Target: Glycosyltransferase family 1 protein, from Rhizobiaceae

Target sequence: MDLLRFFRTSRRPAAPAAEQNDLYIYRSAGPKRIVVVTLFDVARDKHDEIIAKVGKTFAGYDKIVYVTDLPEFLHFRAAGAAFEYFPSLAEQKRHHDTLSWRAYLAARWEIILAKWQPEHVLAYGANIDRFLAAAEEQA

Starting binder sequence: GTVEAEFEFLTSNPEKMQRILLEAIAAAREAGVRAFISIEELEDEVDPQGRPLYLMEVHAMSLSEEVLRRLGEAFRAIAARN

In silico complex, binder last:
Amino acid sequence: MDLLRFFRTSRRPAAPAAEQNDLYIYRSAGPKRIVVVTLFDVARDKHDEIIAKVGKTFAGYDKIVYVTDLPEFLHFRAAGAAFEYFPSLAEQKRHHDTLSWRAYLAARWEIILAKWQPEHVLAYGANIDRFLAAAEEQA
Amino acid sequence: GTVEAEFEFLTSNPEKMQRILLEAIAAAREAGVRAFISIEELEDEVDPQGRPLYLMEVHAMSLSEEVLRRLGEAFRAIAARN
């Protein structure tokens, strides 16, 4: 079954809304335990070892989320993980830049953290700060 | 000045999702559109045959609403041929 859906566009700066000062307190059955793992500048043939190690270390967590600069999803699906794709530095260079990649990807990173609210953030290869710094150098 | 759009693809076929991922990246590149892509298996949602559903979200940013509209047409074509 295959569907394409379009959501409405909006004109939006990347900054998230901060108008939650009305202290919305909601009842929770318990916090979901989530780990975010970044794999920037990590060769594909290293992914399987990392997935196995992370899966063992965080057995019992509700979700493991991989953030990666390689456009390959199937091995993360096989592990039951979520997949977030950030364009690699090489892919970024293939765009005609009129806007900052660093600013765009930094905003997306904050959205990922807000979406998943991870208990841990792990990094293999370059971490998020090094990845964003390298994107800034290209600008 | 920037405008943003979100596009969604839904399928229970992970191999098709992988092809769509590569094609969406290429289409965004050709359009000069910055894109970020998420894929996850939907909880408690299945197709009519009971297979898990995968949701791809493409978040796109451009200076031009027309460019994003044309990207949407490219994504519609991607879905139709896959």

All structures described here, and every gain, loss or lack of change, were computational estimates rather than measurements.

## Variant 1: I25V+R34D

I25V+R34D was predicted to be neutral, so the starting design remained the current lead. Shortening binder helix residue I25 preserved contact with target Y85 but not P71. On the binder's second strand, R34 had formed a salt bridge with target D97 and a hydrogen bond to the L99 backbone. Aspartate made neither, lying instead against target P87 and W101. The contacts did not explain why these losses were tolerated.

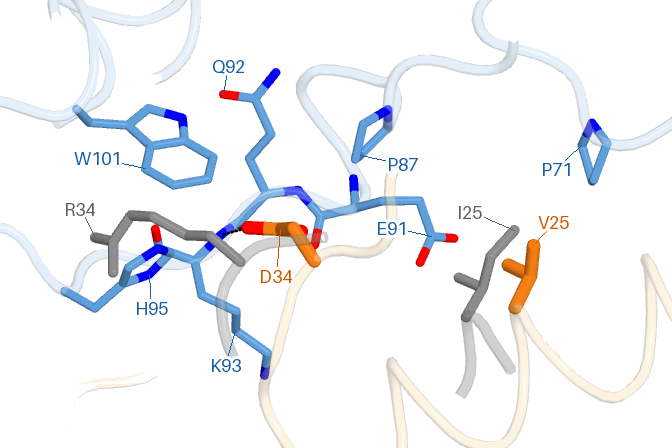
R34D and I25V near target P71, P87, H95 and W101, with old side chains in gray, new ones in orange and target residues in blue. These views use one predicted model apiece and draw its polar contacts as dashes; the discussion ignores those that don't recur across predictions.

## Variant 2: R34K+A35V

The prediction for R34K+A35V was beneficial, and this variant became the current lead. Lysine kept the positive charge, the salt bridge to target D97 and the hydrogen bond to the L99 backbone. It also added S100 to the target residues that arginine had rested against: L99, W101 and Y104. Binder position 35 only grazed the target with either side chain. Lysine may have fitted this loop better, or valine may have stabilized the binder strand, but neither substitution was tested alone.

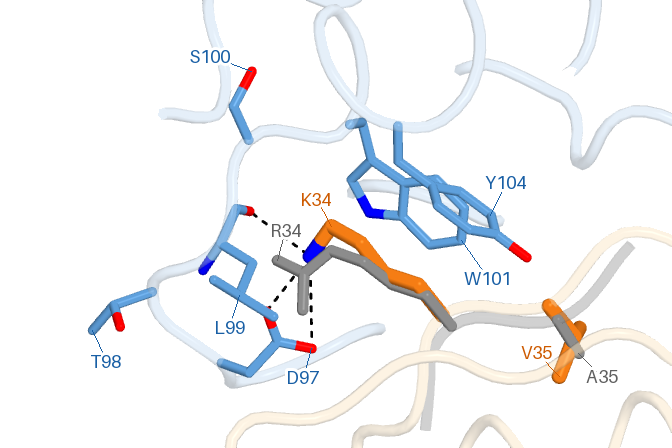
R34K and A35V beside target D97, L99, S100, W101 and Y104.

## Variant 3: I39N+Q49I

I39N+Q49I was predicted to be strongly deleterious and was discarded. Binder I39, on the second strand, lay against target F73 and F83 and made a backbone hydrogen bond with F83. Asparagine retained these contacts, but placed a polar amide between aromatic rings and is a poorer strand former, which could account for the drop. Binder loop residue 49 lost only a marginal contact with target M1, although an effect there could not be excluded.

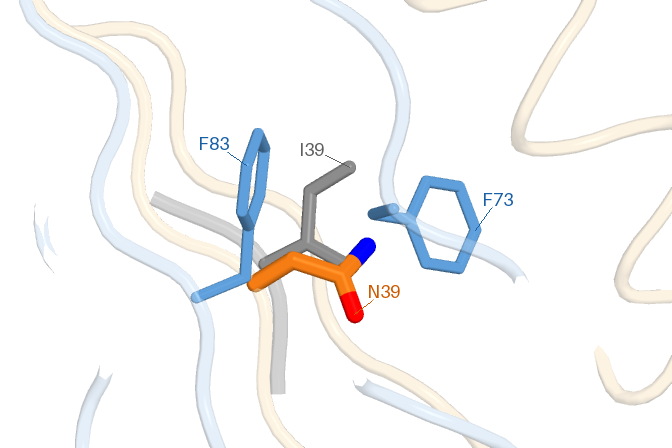
I39N next to target F73 and F83.

## Variant 4: S38E+I39M

A deleterious effect was predicted for S38E+I39M, leaving the current lead in place. Binder S38 had hydrogen-bonded to target E84. Glutamate gained a salt bridge with target K115 but put a negative charge beside E84, a likely source of repulsion. Methionine kept the contacts of binder I39 with target F73 and F83, though it is more flexible and lacks isoleucine's beta branch. Either change could have been responsible.

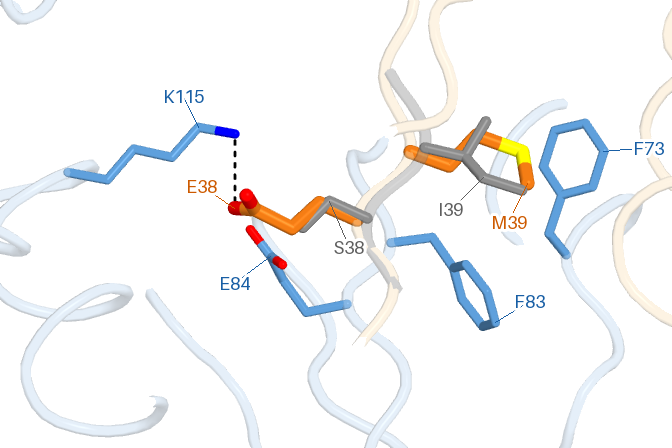
I39M and S38E with target F73, F83, E84 and K115.

## Variant 5: A5N+E15F

A5N+E15F came out neutral in the prediction and was not kept. Position 5, on the binder's first strand, stayed at the fringe of target T9 and S10. On the binder's first helix, phenylalanine at 15 settled against target L74, which glutamate had only brushed. This extra hydrophobic contact brought no net gain, perhaps because it lay at the edge of the interface.

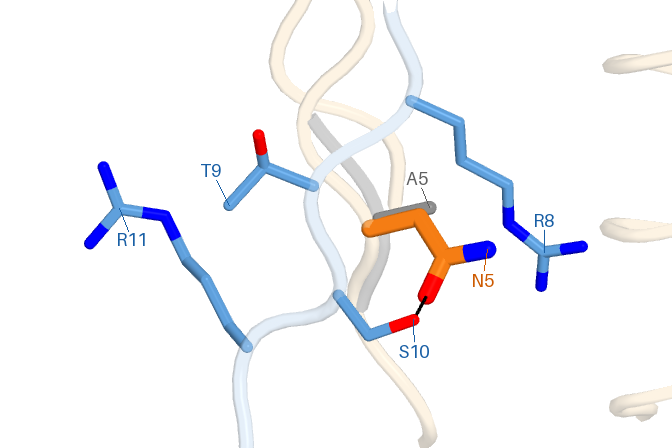
A5N near target R8, T9, S10 and R11.

## Variant 6: E8Q+D47N

Replacing two acids with amides in E8Q+D47N was predicted to be neutral, and the current lead stood. Binder E8 had sat loosely near target R5 and F6, whereas Q8 made a backbone hydrogen bond with target F7 and contacted F7 and P13. Neighboring binder strand residues also gained contacts, while binder L10 and K16 lost some, suggesting a rearrangement of the target's N-terminal segment with no net benefit. Binder loop position 47 had no lasting target contact in either form.

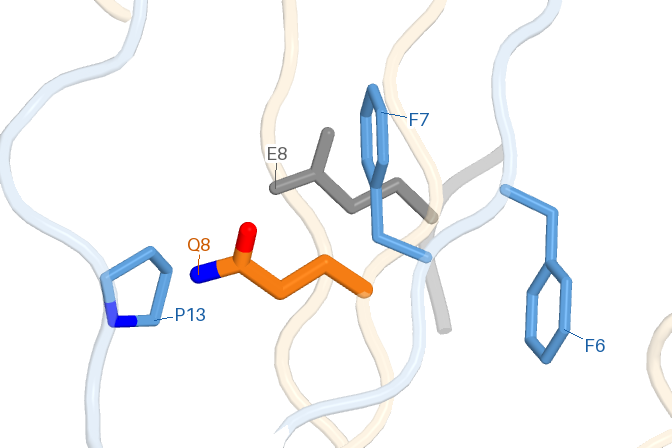
E8Q alongside target F6, F7 and P13.

## Variant 7: L10E+N82K

No appreciable effect was predicted for L10E+N82K, which was set aside. Binder L10, on the first strand, had leaned against target L3, and the charged glutamate largely gave up that contact. The binder's C-terminal residue 82 stayed clear of the target before and after. The leucine pairing therefore appeared to contribute little.

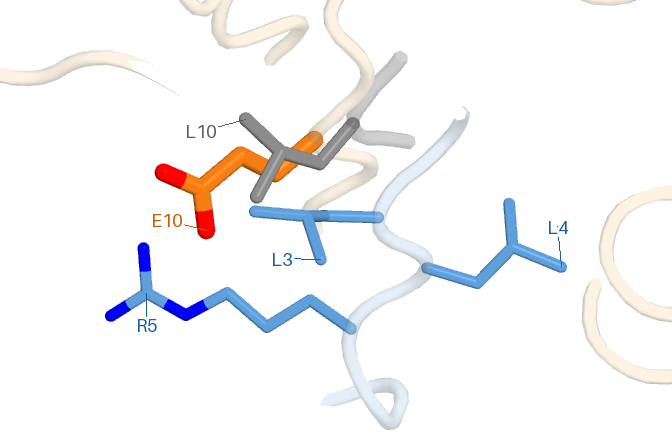
L10E near target L3, L4 and R5.

## Variant 8: Q18P+K34A

Q18P+K34A was predicted to be deleterious and was dropped. From the first helix, binder Q18 had hydrogen-bonded to the backbone of target P71 and F73. Proline kept only a contact with target L74 and may also have distorted the helix. Alanine at binder position 34 lost the bonds to target D97 and L99, touching P87, H95 and W101 instead. Since variant 1 had tolerated losing those bonds, Q18P was the likelier cause, though it was not isolated.

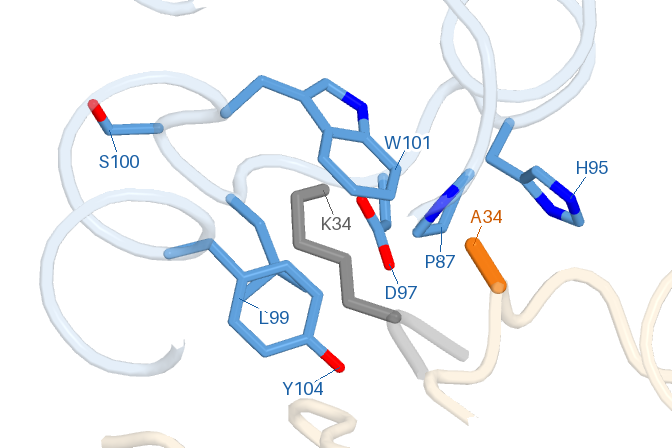
K34A among target P87, H95, D97, L99, W101 and Y104.

## Variant 9: E15I+R29N

For E15I+R29N the predicted effect was deleterious, so the current lead was retained. Binder R29, on the first helix, had formed a salt bridge with target E91 and stretched along R94 and H95, despite sharing a charge with R94. The shorter, uncharged asparagine managed only a hydrogen bond to E91. Binder position 15 remained marginal to target L74, so the loss of arginine's reach and charge seemed the more plausible explanation.

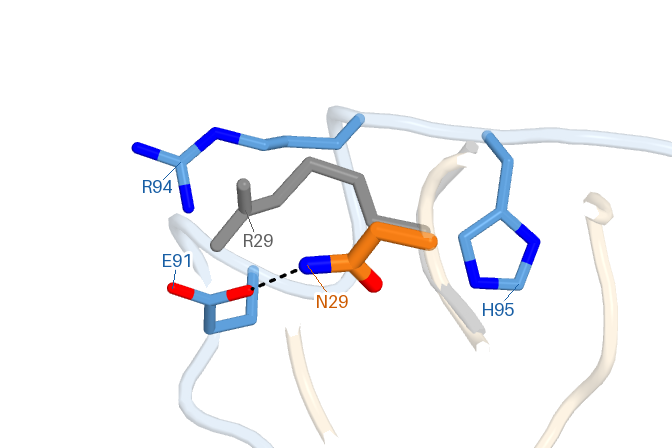
R29N facing target E91, R94 and H95.

## Variant 10: L22V+A28I

L22V+A28I was predicted to be deleterious and was not carried forward. Both positions lay in the binder's first helix. Valine at 22 fell short of the contact leucine had made with target P71, while isoleucine at 28 engaged target H95 no better than alanine. Binder I25 and R29 also lost contacts, with target E91 and H95 respectively. Two beta-branched residues, which suit helices poorly, may have disturbed how this helix sat.

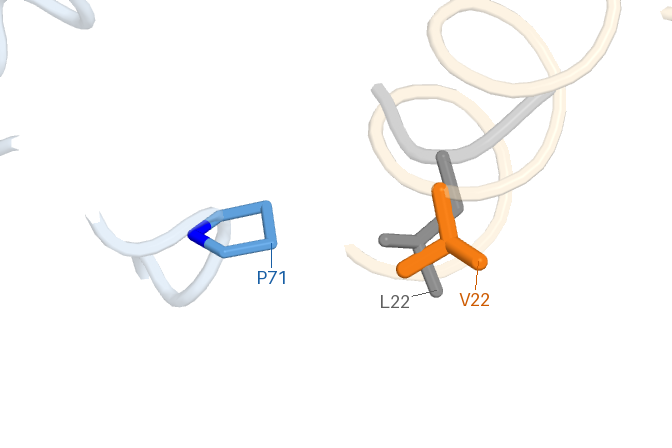
L22V beside target P71.

## Variant 11: F36T+Y54L

F36T+Y54L was predicted to be beneficial and replaced the current lead. Binder F36, on the second strand, had spread across target E84, Y85, F86, Y104, R108 and I112. The smaller threonine retained contact with F86, Y104 and R108, kept the backbone hydrogen bond to Y104, and added a hydrogen bond to R108. On the third strand, binder L54 reached target F73 as well as R77, where tyrosine had touched only R77. Binder E40 and E41 also gained salt bridges with target K115 and R77, respectively. Smaller side chains may have let the surfaces settle together, but the two contributions could not be separated.

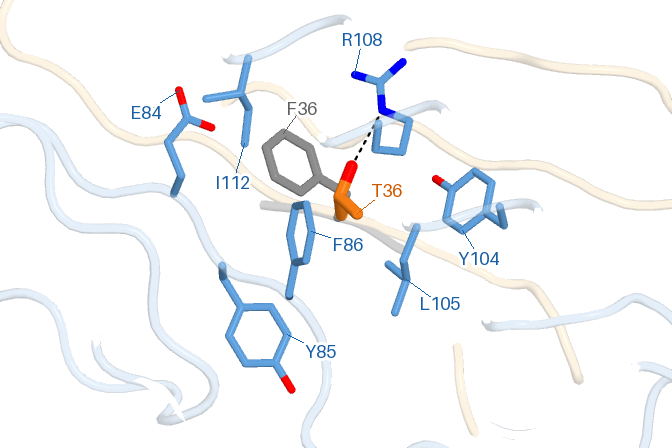
F36T surrounded by target E84, Y85, F86, Y104, R108 and I112.

## Variant 12: E40A+R51Q

The prediction for E40A+R51Q was neutral, and it was not adopted. Alanine at binder strand position 40 gave up the salt bridge with target K115 and the contact with W116. Glutamine at binder loop position 51 lost a salt bridge with target D2. Both ion pairs appeared dispensable, as is common when solvent competes for surface charges.

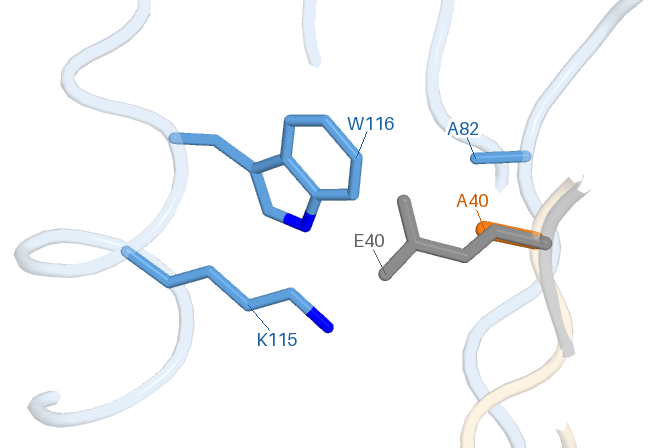
E40A near target A82, K115 and W116.

## Variant 13: E15D+A24V

With E15D+A24V, the predicted effect was again neutral and the current lead was unchanged. Aspartate at binder position 15 skimmed target L74 just as glutamate had, and binder position 24 had no persistent target contact with either residue. Both helix substitutions left the interface essentially as it was.

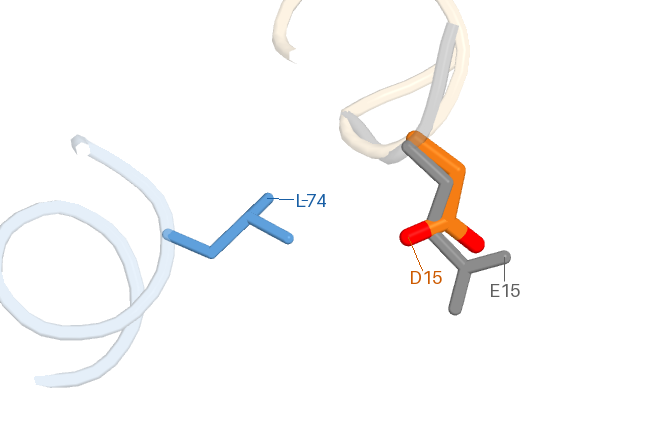
E15D close to target L74.

## Variant 14: I39T+L55K

I39T+L55K was predicted to make no real difference and was not retained. Threonine at binder position 39 preserved the backbone hydrogen bond and side-chain contact with target F83, but no longer reached F73. On the binder's third strand, L55K removed only a faint contact with target R12. Threonine shares isoleucine's beta branch, unlike the asparagine and methionine of variants 3 and 4. This suggested that strand-favoring shape mattered more than hydrophobicity alone, although each variant carried a second substitution.

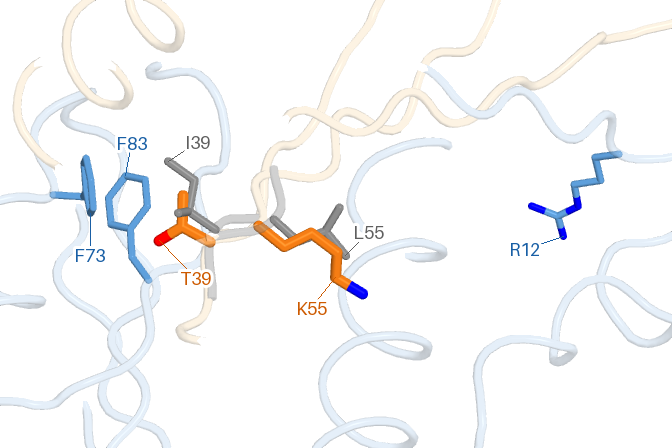
I39T and L55K with target R12, F73 and F83.

## Variant 15: L22K+L54I

Although the binder shifted on the target, L22K+L54I was predicted to be neutral, and the current lead stayed. Lysine at binder position 22 largely lost leucine's contact with target P71, while isoleucine at binder position 54 kept target R77 but not F73. Neither lost contact seemed essential. Losing the P71 contact was thus probably not enough to explain variant 10, which fitted better with a disturbed helix.

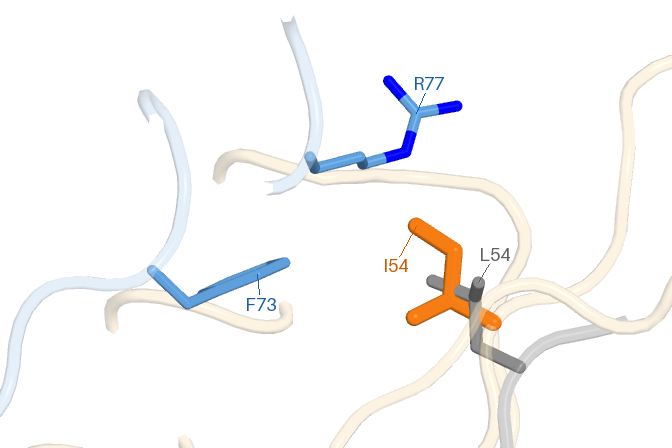
L54I next to target F73 and R77.

## Variant 16: E15K+R51K

A neutral effect was predicted for E15K+R51K, so it was not kept. Reversing the charge at binder position 15 left its slight contact with target L74 unchanged. Lysine at binder position 51 failed to keep arginine's salt bridge with target D2 despite its positive charge, supporting the inference from variant 12 that this pair added little.

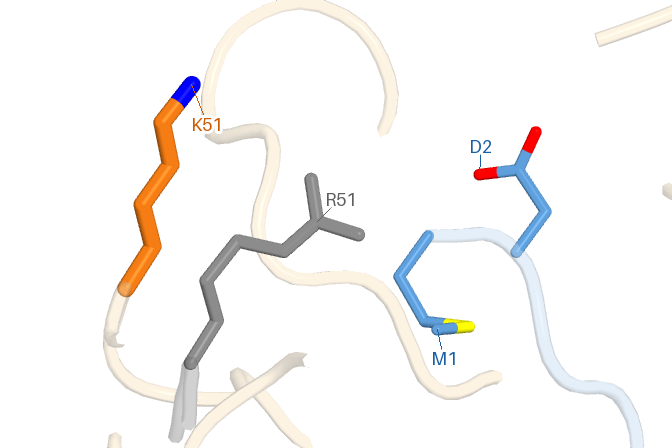
R51K near target M1 and D2.

## Resulting design and target preferences

The best design was variant 11, carrying R34K+A35V+F36T+Y54L. It was predicted to be far better than the starting design, and its interface was modelled with confidence.

Final binder sequence: GTVEAEFEFLTSNPEKMQRILLEAIAAAREAGVKVTISIEELEDEVDPQGRPLLLMEVHAMSLSEEVLRRLGEAFRAIAARN

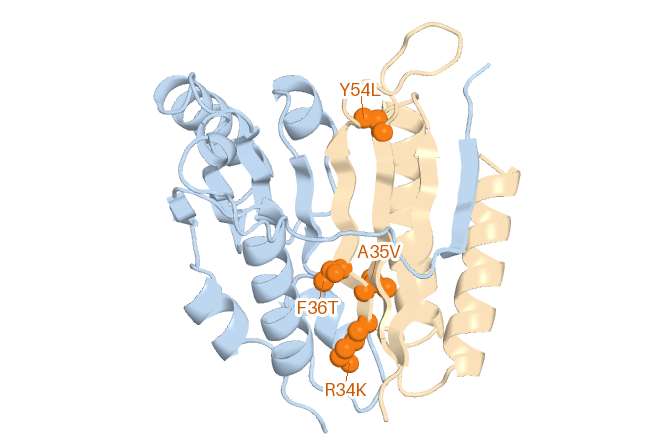
The whole final complex, with the target in pale blue, the binder in pale orange and side chains differing from the start as orange spheres.

The predictions favored an interface built around the binder's second strand, with I37 and I39 pairing through their backbones with target Y85 and F83. The preferred side chains were a beta-branched residue at 39, serine at 38 facing target E84, and threonine at 36 bonding to target R108, with leucine at 54 on the adjacent strand. Lysine at 34, introduced with valine at 35, suited the target loop around D97, though its salt bridge did not appear essential.

On the binder's first helix, the predictions favored keeping Q18 to bond with the target backbone and the long, positive R29 to reach target E91. Binder positions 10, 15, 40 and 51 were more permissive. Changes to avoid, each seen only alongside another, were asparagine or methionine at 39, an acid at 38 beside target E84, proline at 18, asparagine at 29, and beta-branched residues at 22 and 28 together.